# Swapping antibody side chains against a Clostridium glycosyltransferase

The target is a glycosyltransferase from Clostridium, possibly just one domain of it.

Target sequence: MNNIVFLHSSSELYGSDRSLLNLVKNLDKDKFNITVILPEDGPLVDKINRFDNVEVIINELAVLRRKNLSLSGMSQYFIMLIKSIKFINNLIKEKNIDIVYTNT

The site centers on a strand running from V54 to N59. Around it lie a helix carrying V45, D46 and N49, a loop containing D52, and a helical stretch from K83 to K95.

The binder is an antibody Fv. Its residues are marked HC (heavy chain) or LC (light chain), and unmarked residues belong to the target. Numbering is sequential along each chain.

Starting design: VH: EVQLVQSGPEVKKPGASIKVSCRASGYTFTTYAITWVRQAPGQGLEWMGWIRTGSGRTNSAQKFQGRVTMTTDTSTSTAYMEVRSLRSDDTAVYYCARSLDYYGTIGPLDYWGQGTLVTVSS VL: DIVMTQSPLSLPVTLGQPASISCRSSRGGPPRKARRRLNWFQQRPGQSPRRLIHNASSRASGVPDRFSGSGSRTDFTLKISRVEAEDVGVYYCMQSLHYPATFGQGTKVEIK

Folding the sequences together gives this model.
């Protein structure tokens, strides 16, 4: 049984959201336990959470956006990046994750 | 060294309100939800509700809706739970506990506070 | 609300002997999700609850291997292979598959 985590930046049903949905649908559920980390609730969440082999975690660290080009904005971005790495490392240990996949 | 430290015991009269605090340390506060559970003397555990610490969204058991307010202060990594219109049957130890924010449910309650005894008597 | 029924509610046991606690849910669900959302907690006298088992069968960090969990769908079991004096306390199952999360009534384990 392979444990995979998807980090995904949107919970809508456009573009990359539909690609993720199709990927999750087509992964062999007898071979994969899937965790999807999304930044917020949205229509994608209900579509993927119904699968028996899928769990959805809501966490703001699923997406890192650089909204500010100033020096302070760069500092905030790096702080959030470090927090994201720590969160993911803890999750990998907790769930015995074999694969981490980032999808735009 | 994850810790949840709660406010001290309190005695209240019926009709009053109580606000219990739960200060988190040893992790990034906004990456976990906080759940509130109570235990009346000699009784079992009763789930009250949870709060997403990042967004402030809450959900509470129907029994407590209208009387319970859950909030956070992210600058102090503290969660709060307020019960209004206290009755004698609200006498209990109130616990906060941490879980990941699984959509549609709560995760395992991996760390618990020490509990806060609230006694409601005239 | 989902009722979690524990049996027995009181379990006197001789030191070194096994103990078994049953937990039944009034409502099932998809089997993999049901197992992931079933937890066991131990509450020693005068202490806060602590997590023993998550995902129905996975021991939490620091939990001795004499504790084991099993089950699926609606029927779950906690076993202690050899009861020690430090195992005295109340054991609770909790489901978080269906909203709202609910606990069993508790099983008091004591040395006879």
């Amino acid at each position: 049984m392979n444990n995979i985590v998807f980090l995904h930046s949107s919970s809508e049903l456009y573009g990359s959201d539909r690609s993720l949905l199709n990927l999750v649908k087509n992964l062999d559920k007898d071979k994969f336990n899937i965790t999807v980390i999304l930044p917020e609730d949205g229509p994608l969440v209900d579509k993927i959470n119904r699968f028996d082999n899928v769990e959805v975690i809501i966490n703001e660290l699923a997406v890192l956006r650089r909204k500010n080009l100033s020096l302070s904005g760069m500092s905030q971005y790096f702080i959030m990046l470090i927090k994201s790495i720590k969160f993911i490392n803890n999750l990998i240990k907790e769930k015995n994750i074999d694969i981490v996949y980032t999808n735009t | 060294e994850v810790q949840l430290v709660q406010s001290g015991p309190e005695v209240k009269k019926p009709g009053a309100s109580i606000k219990v605090s739960c200060r988190a340390s040893g992790y990034t506060f906004t990456t976990y939800a906080i759940t509130w559970v109570r235990q009346a003397p000699g009784q079992g555990l009763e789930w009250m509700g949870w709060i997403r610490t990042g967004s402030g969204r809450t959900n509470s058991a129907q029994k407590f809706q209208g009387r319970v307010t859950m909030t956070t202060d992210t600058s102090t990594s503290t969660a709060y739970m307020e019960v209004r219109s206290l009755r004698s049957d609200d006498t209990a130890v109130y616990y906060c506990a941490r879980s990941l924010d699984y959509y549609g449910t709560i995760g395992p309650l991996d760390y618990w506070g020490q509990g806060t005894l609230v006694t409601v008597s005239s | 609300d989902i009722v979690m029924t524990q049996s027995p509610l009181s379990l006197p046991v001789t030191l070194g002997q096994p103990a078994s606690i049953s937990c039944r849910s009034s409502r099932g669900g998809p089997p993999r999700k049901a197992r992931r959302r079933l937890n066991w907690f131990q509450q020693r006298p005068g202490q806060s609850p602590r997590r023993l088992i998550h995902n129905a069968s996975s021991r939490a960090s620091g939990v001795p291997d004499r504790f084991s969990g099993s089950g699926s769908r609606t029927d779950f079991t906690l076993k202690i292979s050899r009861v020690e004096a430090e195992d005295v306390g109340v054991y609770y199952c909790m489901q978080s598959l269906h909203y709202p999360a609910t606990f069993g009534q508790g099983t008091k384990v004591e040395i006879k």

Every structure and outcome here comes from computed models of the interface, with nothing measured. Each mutant is built on and compared with the current lead, the best design so far.

## 1. HC T31S and HC D101S

Q: What happens with serine at both HC T31 in CDR-H1 and HC D101 in CDR-H3?

A: The mutant ranks better and becomes the current lead. HC S31 still touches F87 but gives up threonine's L61 contact and backbone hydrogen bond to N59. HC S101 keeps the backbone pairing with I58 and now packs against it, while HC Y32 gains contact with F87. Removing a charge beside hydrophobic I58 may help, but neither swap is tested alone.

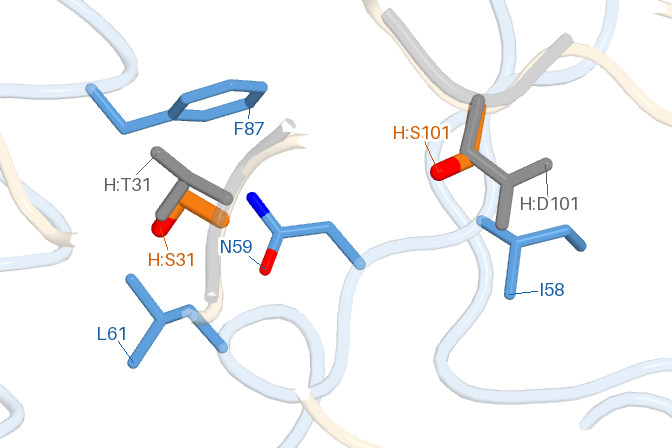
HC T31S and HC D101S near I58, N59, L61 and F87, with old side chains gray, new ones orange and target residues blue. Dashes in these pictures mark polar contacts in a single prediction; the discussion ignores those that don't recur across predictions.

## 2. LC R36H

Q: How does histidine compare with arginine at this CDR-L1 position?

A: Predicted affinity is higher, and the swap is carried forward. Arginine hydrogen-bonds to the backbone of D52 and V54 and rests on E55. Histidine keeps the E55 packing and hydrogen-bonds to E55 and K95 instead, while LC K33 gains a salt bridge to E55. A ring that can both donate and accept hydrogen bonds plausibly suits this acid-base pair.

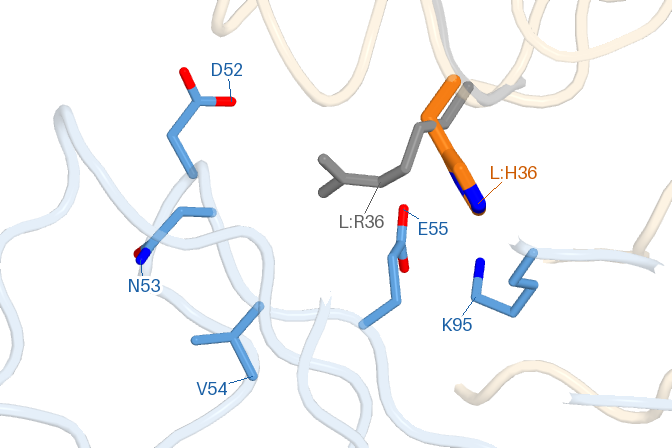
LC R36H beside D52, V54, E55 and K95.

## 3. HC R57K and HC L100A

Q: What follows from lysine at HC R57 in CDR-H2 and alanine at HC L100 in CDR-H3?

A: The mutant ranks far worse, with no reliable binding pose. In the current lead, HC R57 forms a salt bridge with D41 and HC L100 leans on F87. Lysine's shorter reach or alanine's smaller hydrophobic surface could be responsible.

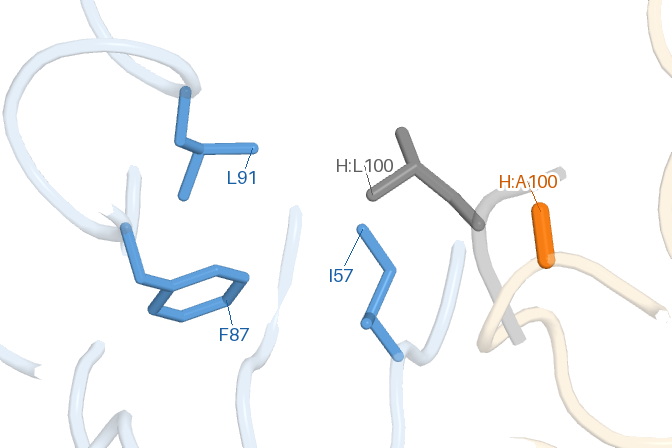
HC L100A near I57, F87 and L91.

## 4. HC Y32Q

Q: What does glutamine do in place of this CDR-H1 tyrosine?

A: It is predicted to weaken binding sharply. Tyrosine packs against F87, whereas glutamine finds no lasting contact. The HC L100 contact with F87 and the salt bridges from HC R57 and LC K33 also disappear, despite new hydrogen bonds to N59 and N49. The aromatic ring probably helps organize the packing around F87.

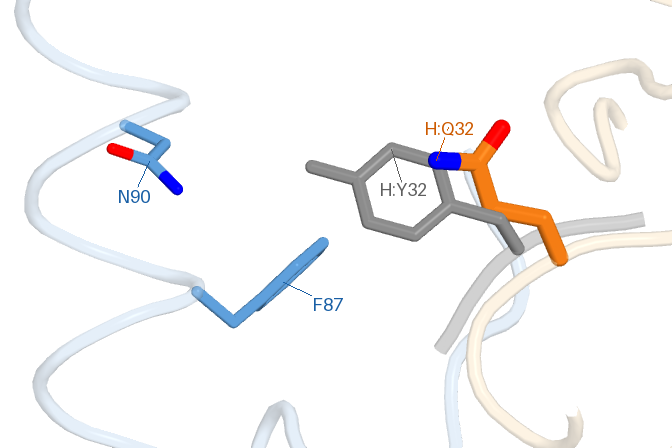
HC Y32Q beside F87 and N90.

## 5. HC S31N and LC P31E

Q: How does asparagine in CDR-H1 fare alongside glutamate in CDR-L1?

A: The ranking is about the same, so the current lead stays. HC N31 meets F87 as serine does, and LC E31, like proline, only grazes D52. LC K33 adds a hydrogen bond to N49, with no evident benefit.

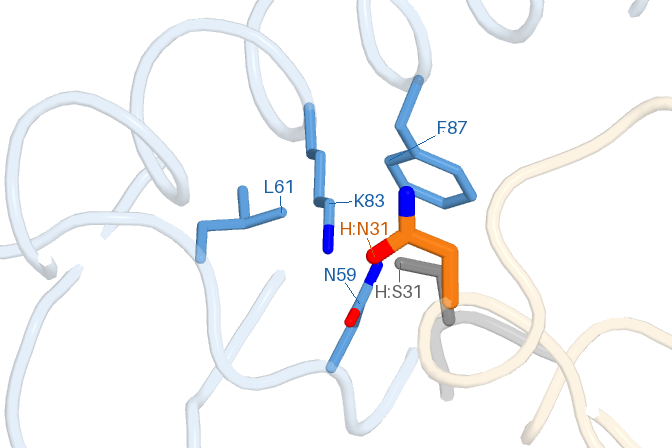
HC S31N near N59, L61, K83 and F87.

## 6. HC T30S

Q: What is the effect of removing a methyl group here in CDR-H1?

A: Predicted affinity is essentially unchanged, and the swap is not kept. Both residues merely brush N59, so the methyl seems to contribute little.

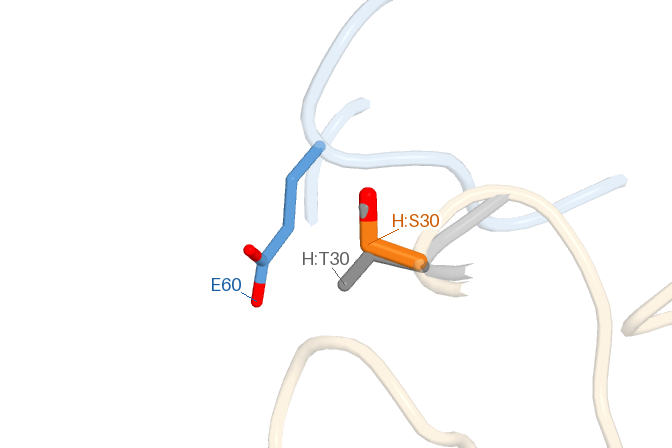
HC T30S near E60.

## 7. HC Y102R

Q: How does arginine do in place of this CDR-H3 tyrosine?

A: It ranks far worse. Tyrosine lies against E55 and I57 and hydrogen-bonds to K95. Arginine forms a salt bridge with E55, but loses that packing and brings positive charge close to K95. LC K33 also loses its bridge to E55. The new ion pair apparently cannot repay the lost ring contacts and likely repulsion.

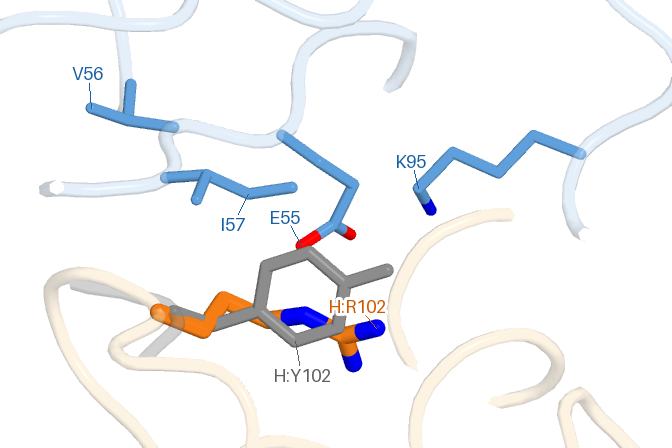
HC Y102R among E55, I57 and K95.

## 8. HC S31R and HC Y102N

Q: What about arginine in CDR-H1 together with asparagine in CDR-H3?

A: Predicted affinity is far lower, and the model cannot place the antibody with confidence. The swaps replace the serine touching F87 and the tyrosine spanning E55, I57 and K95. Asparagine may be too short for that span, and arginine may sit badly near K83, but their effects cannot be separated here.

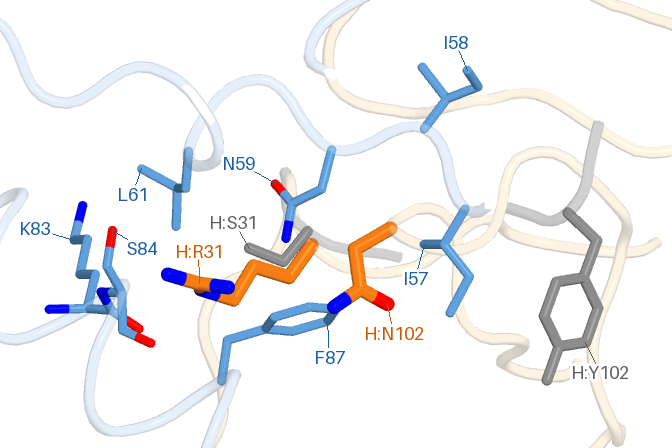
HC S31R and HC Y102N laid onto the earlier design's pose, near I57, N59, K83 and F87.

## 9. LC H36W

Q: What does a larger ring do at this CDR-L1 position?

A: The mutant ranks about level with the current lead, which keeps histidine. Tryptophan gives up the hydrogen bonds to E55 and K95 and spreads over N33, N53, V54 and E55. Broader packing seems to offset the lost polar contacts, including the LC K33 salt bridge.

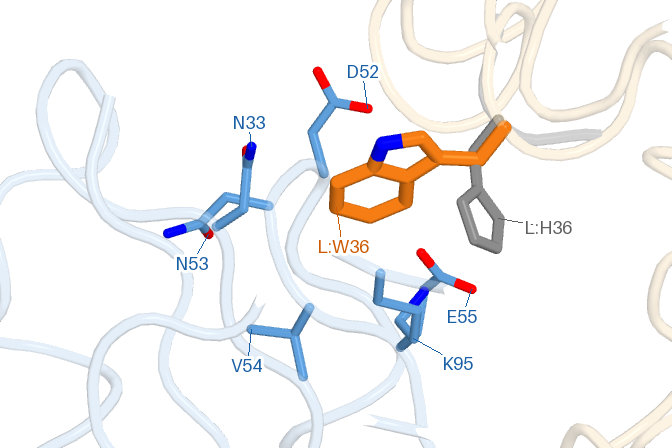
LC H36W near N33, N53, V54, E55 and K95.

## 10. HC Y32F and HC Y103N

Q: What happens when a CDR-H1 tyrosine becomes phenylalanine and a CDR-H3 tyrosine becomes asparagine?

A: The pair is predicted to weaken binding greatly, and no convincing pose emerges. HC F32 retains a ring that could meet F87. HC Y103 has more to lose: it packs against D41, V45, N49 and V56, hydrogen-bonds to D46, and pairs backbones with V56. That makes HC Y103N the likelier cause, though it is not isolated.

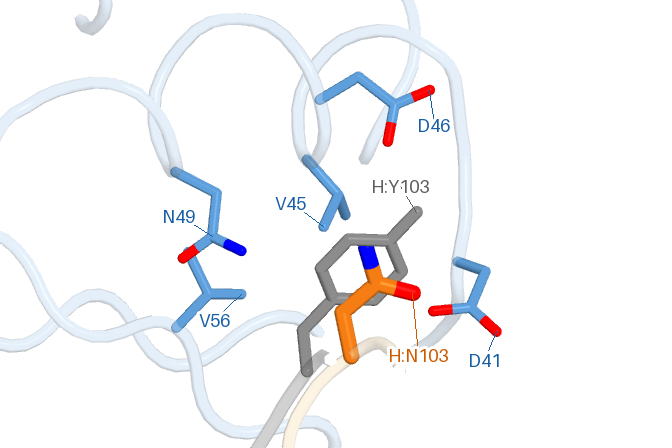
HC Y103N among D41, V45, D46, N49 and V56.

## 11. HC S31K

Q: How does lysine alone fare at this CDR-H1 position?

A: It ranks far worse. Serine touches F87, while the lysine mutant has no dependable pose. A long, positive side chain may be unwelcome near F87 and K83, which would also fit the arginine in mutant 8.

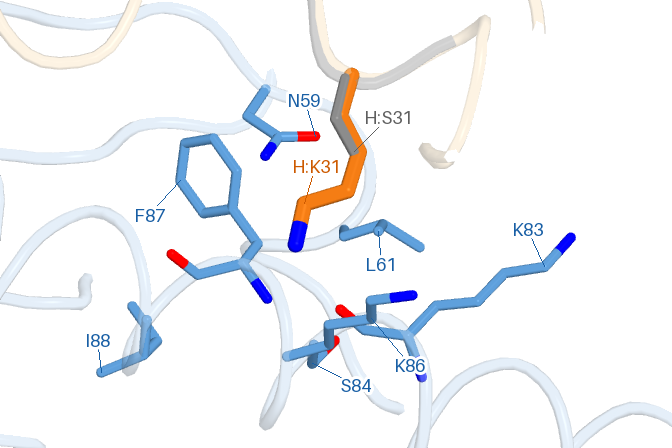
HC S31K laid onto the earlier design's pose, near L61, K83, K86 and F87.

## 12. HC S31D and LC H36R

Q: What comes of aspartate in CDR-H1 with the original arginine back in CDR-L1?

A: Predicted affinity falls steeply. HC D31 keeps the F87 contact and hydrogen-bonds to N59. LC R36 trades histidine's hydrogen bonds to E55 and K95 for a salt bridge with E55, while HC Y102 and LC K33 lose their contacts with that glutamate. Arginine may crowd its neighbors, consistent with mutant 2, but the aspartate could share the blame.

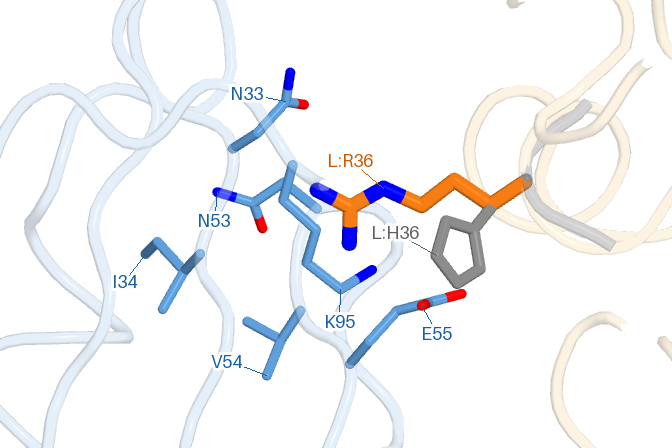
LC H36R near N53, V54, E55 and K95.

## 13. HC S31H

Q: And histidine at the same CDR-H1 position?

A: This swap is predicted to strengthen binding, and the mutant becomes the current lead. Where serine reaches only F87, histidine packs against N59, L61, K83 and F87. A flat, mostly neutral ring likely covers more of this patch than the small residues do, without the full charge of lysine or arginine.

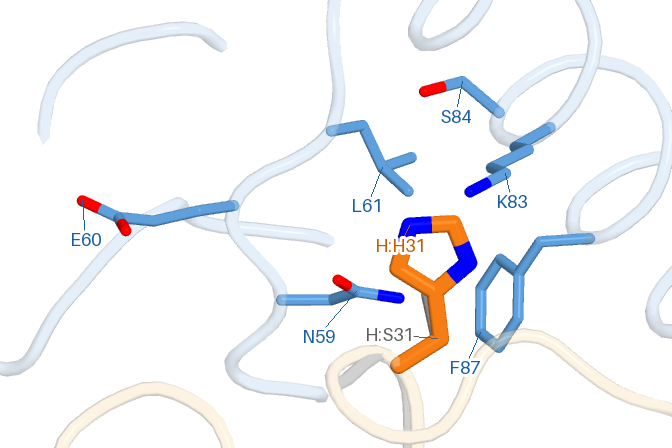
HC S31H among N59, L61, K83 and F87.

## 14. LC K33Y

Q: What does tyrosine do in place of this CDR-L1 lysine?

A: The mutant ranks far worse, and its pose is uncertain. Lysine hydrogen-bonds to the backbone of N49, F51 and V54, grips D52 through packing and a backbone hydrogen bond of its own, and forms a salt bridge with E55. A bulky tyrosine probably cannot mimic a compact ammonium group donating to several carbonyls at once.

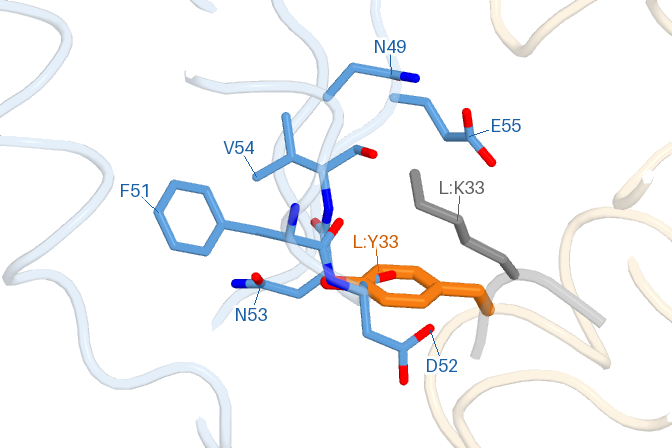
LC K33Y laid onto the earlier design's pose, near N49, F51, D52, V54 and E55.

## 15. HC R52S and LC K33H

Q: How does serine in CDR-H2 fare with histidine in CDR-L1?

A: Predicted affinity is much lower, with no trustworthy pose. HC R52 normally forms a salt bridge with D41 and packs on I58, both likely beyond serine's reach. Histidine also lacks the length and firm charge of LC K33. Either loss might be enough.

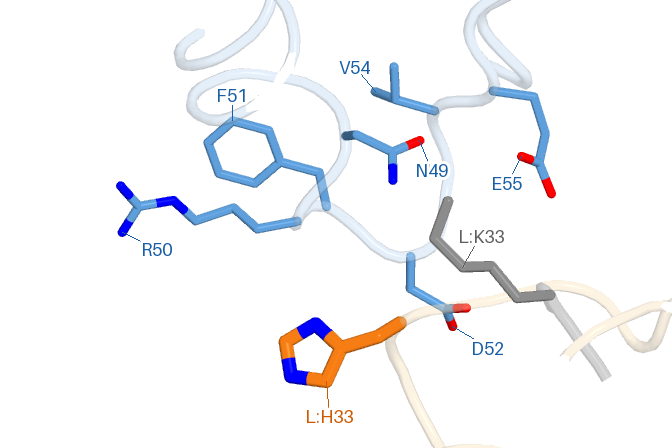
LC K33H laid onto the earlier design's pose, near N49, F51, D52, V54 and E55.

## 16. HC Y103R and LC R32F

Q: What if CDR-H3 trades a ring for arginine while CDR-L1 does the reverse?

A: The result ranks far worse. HC R103 only skims D46, losing tyrosine's extensive contacts. LC F32 packs on N33, N53, V54 and E55, but lacks arginine's hydrogen bonds to N33 and the backbone of K29 and F32. The antibody shifts, and HC H31 leaves N59, K83 and F87 for E40. Both original residues may help hold the orientation.

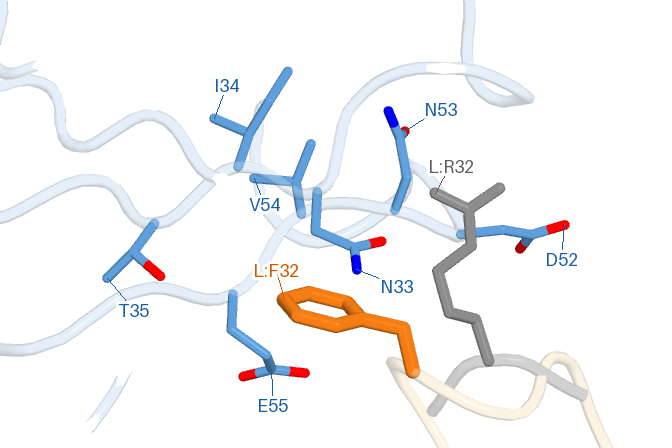
LC R32F near N33, D52, N53, V54 and E55.

## 17. LC P30Y and LC K33N

Q: How do tyrosine and asparagine fare together in CDR-L1?

A: They are predicted to weaken binding severely, leaving the pose unresolved. LC P30 rests against D52, and replacing it may alter the loop's shape. Asparagine is probably too short to reproduce the backbone contacts of LC K33. Neither swap can be singled out.

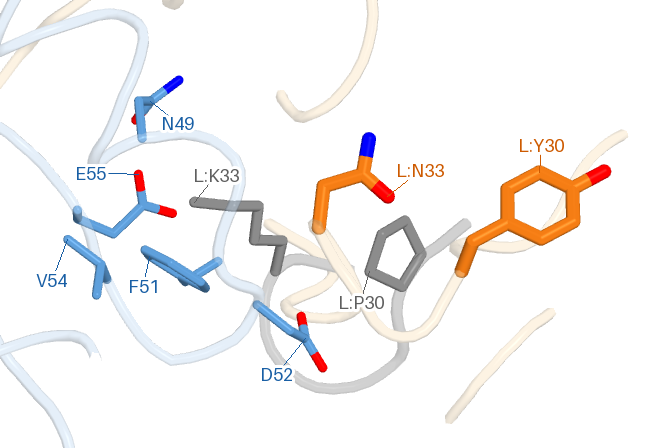
LC P30Y and LC K33N laid onto the earlier design's pose, near N49, F51, D52 and V54.

## 18. HC Y103M and LC K33R

Q: What happens with methionine in CDR-H3 and arginine in CDR-L1?

A: This mutant ranks far worse and yields no credible pose. Methionine is hydrophobic but lacks the ring and hydroxyl that HC Y103 sets against V45 and D46. Arginine keeps the charge of LC K33, though its broad tip may fit the backbone carbonyls poorly. The pairing leaves the cause open.

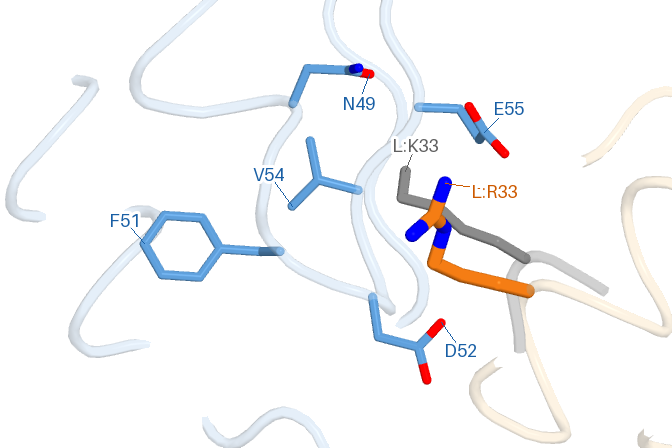
LC K33R laid onto the earlier design's pose, near N49, F51, D52, V54 and E55.

## The final design

Mutant 13 is the best overall. It differs from the start by HC T31H, HC D101S and LC R36H, ranks far better, and has a confidently predicted interface.

Final design: VH: EVQLVQSGPEVKKPGASIKVSCRASGYTFTHYAITWVRQAPGQGLEWMGWIRTGSGRTNSAQKFQGRVTMTTDTSTSTAYMEVRSLRSDDTAVYYCARSLSYYGTIGPLDYWGQGTLVTVSS VL: DIVMTQSPLSLPVTLGQPASISCRSSRGGPPRKARHRLNWFQQRPGQSPRRLIHNASSRASGVPDRFSGSGSRTDFTLKISRVEAEDVGVYYCMQSLHYPATFGQGTKVEIK

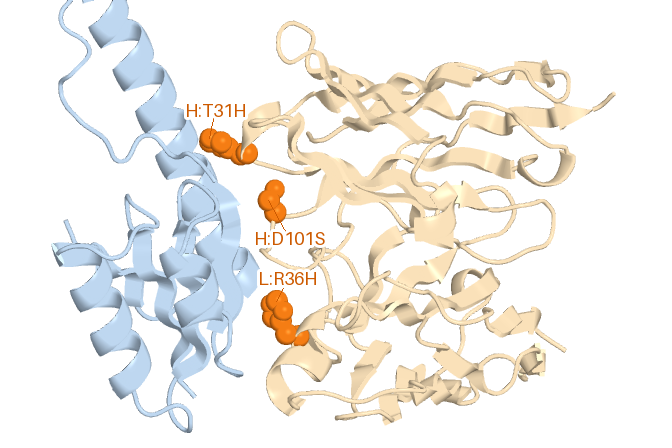
The final complex, with the target pale blue, the binder pale orange and side chains that differ from the start as orange spheres.

## What this target wants from a binder

The predictions favor a CDR-H3 that pairs its backbone with the target strand, through HC S101 at I58 and HC Y103 at V56. They favor tyrosine at HC 102, over I57 and K95, and at HC 103, by V45 and D46, although the latter is only changed alongside other swaps. Around F87, they prefer histidine at HC 31 and tyrosine at HC 32, supported by HC L100.

On the light chain, the models favor lysine at LC 33 for the backbone around D52, and histidine or tryptophan at LC 36 beside E55. LC R32, HC R52 and HC R57 supply hydrogen bonds or salt bridges that look worth keeping, though none is tested alone. HC 30 and LC 31 appear tolerant of the swaps tried.

The predictions argue against long, positive side chains at HC 31, arginine at HC 102 near K95, and replacing the interface tyrosines with flexible polar residues. A new salt bridge to E55 is no guarantee of higher predicted affinity when it costs neighboring contacts.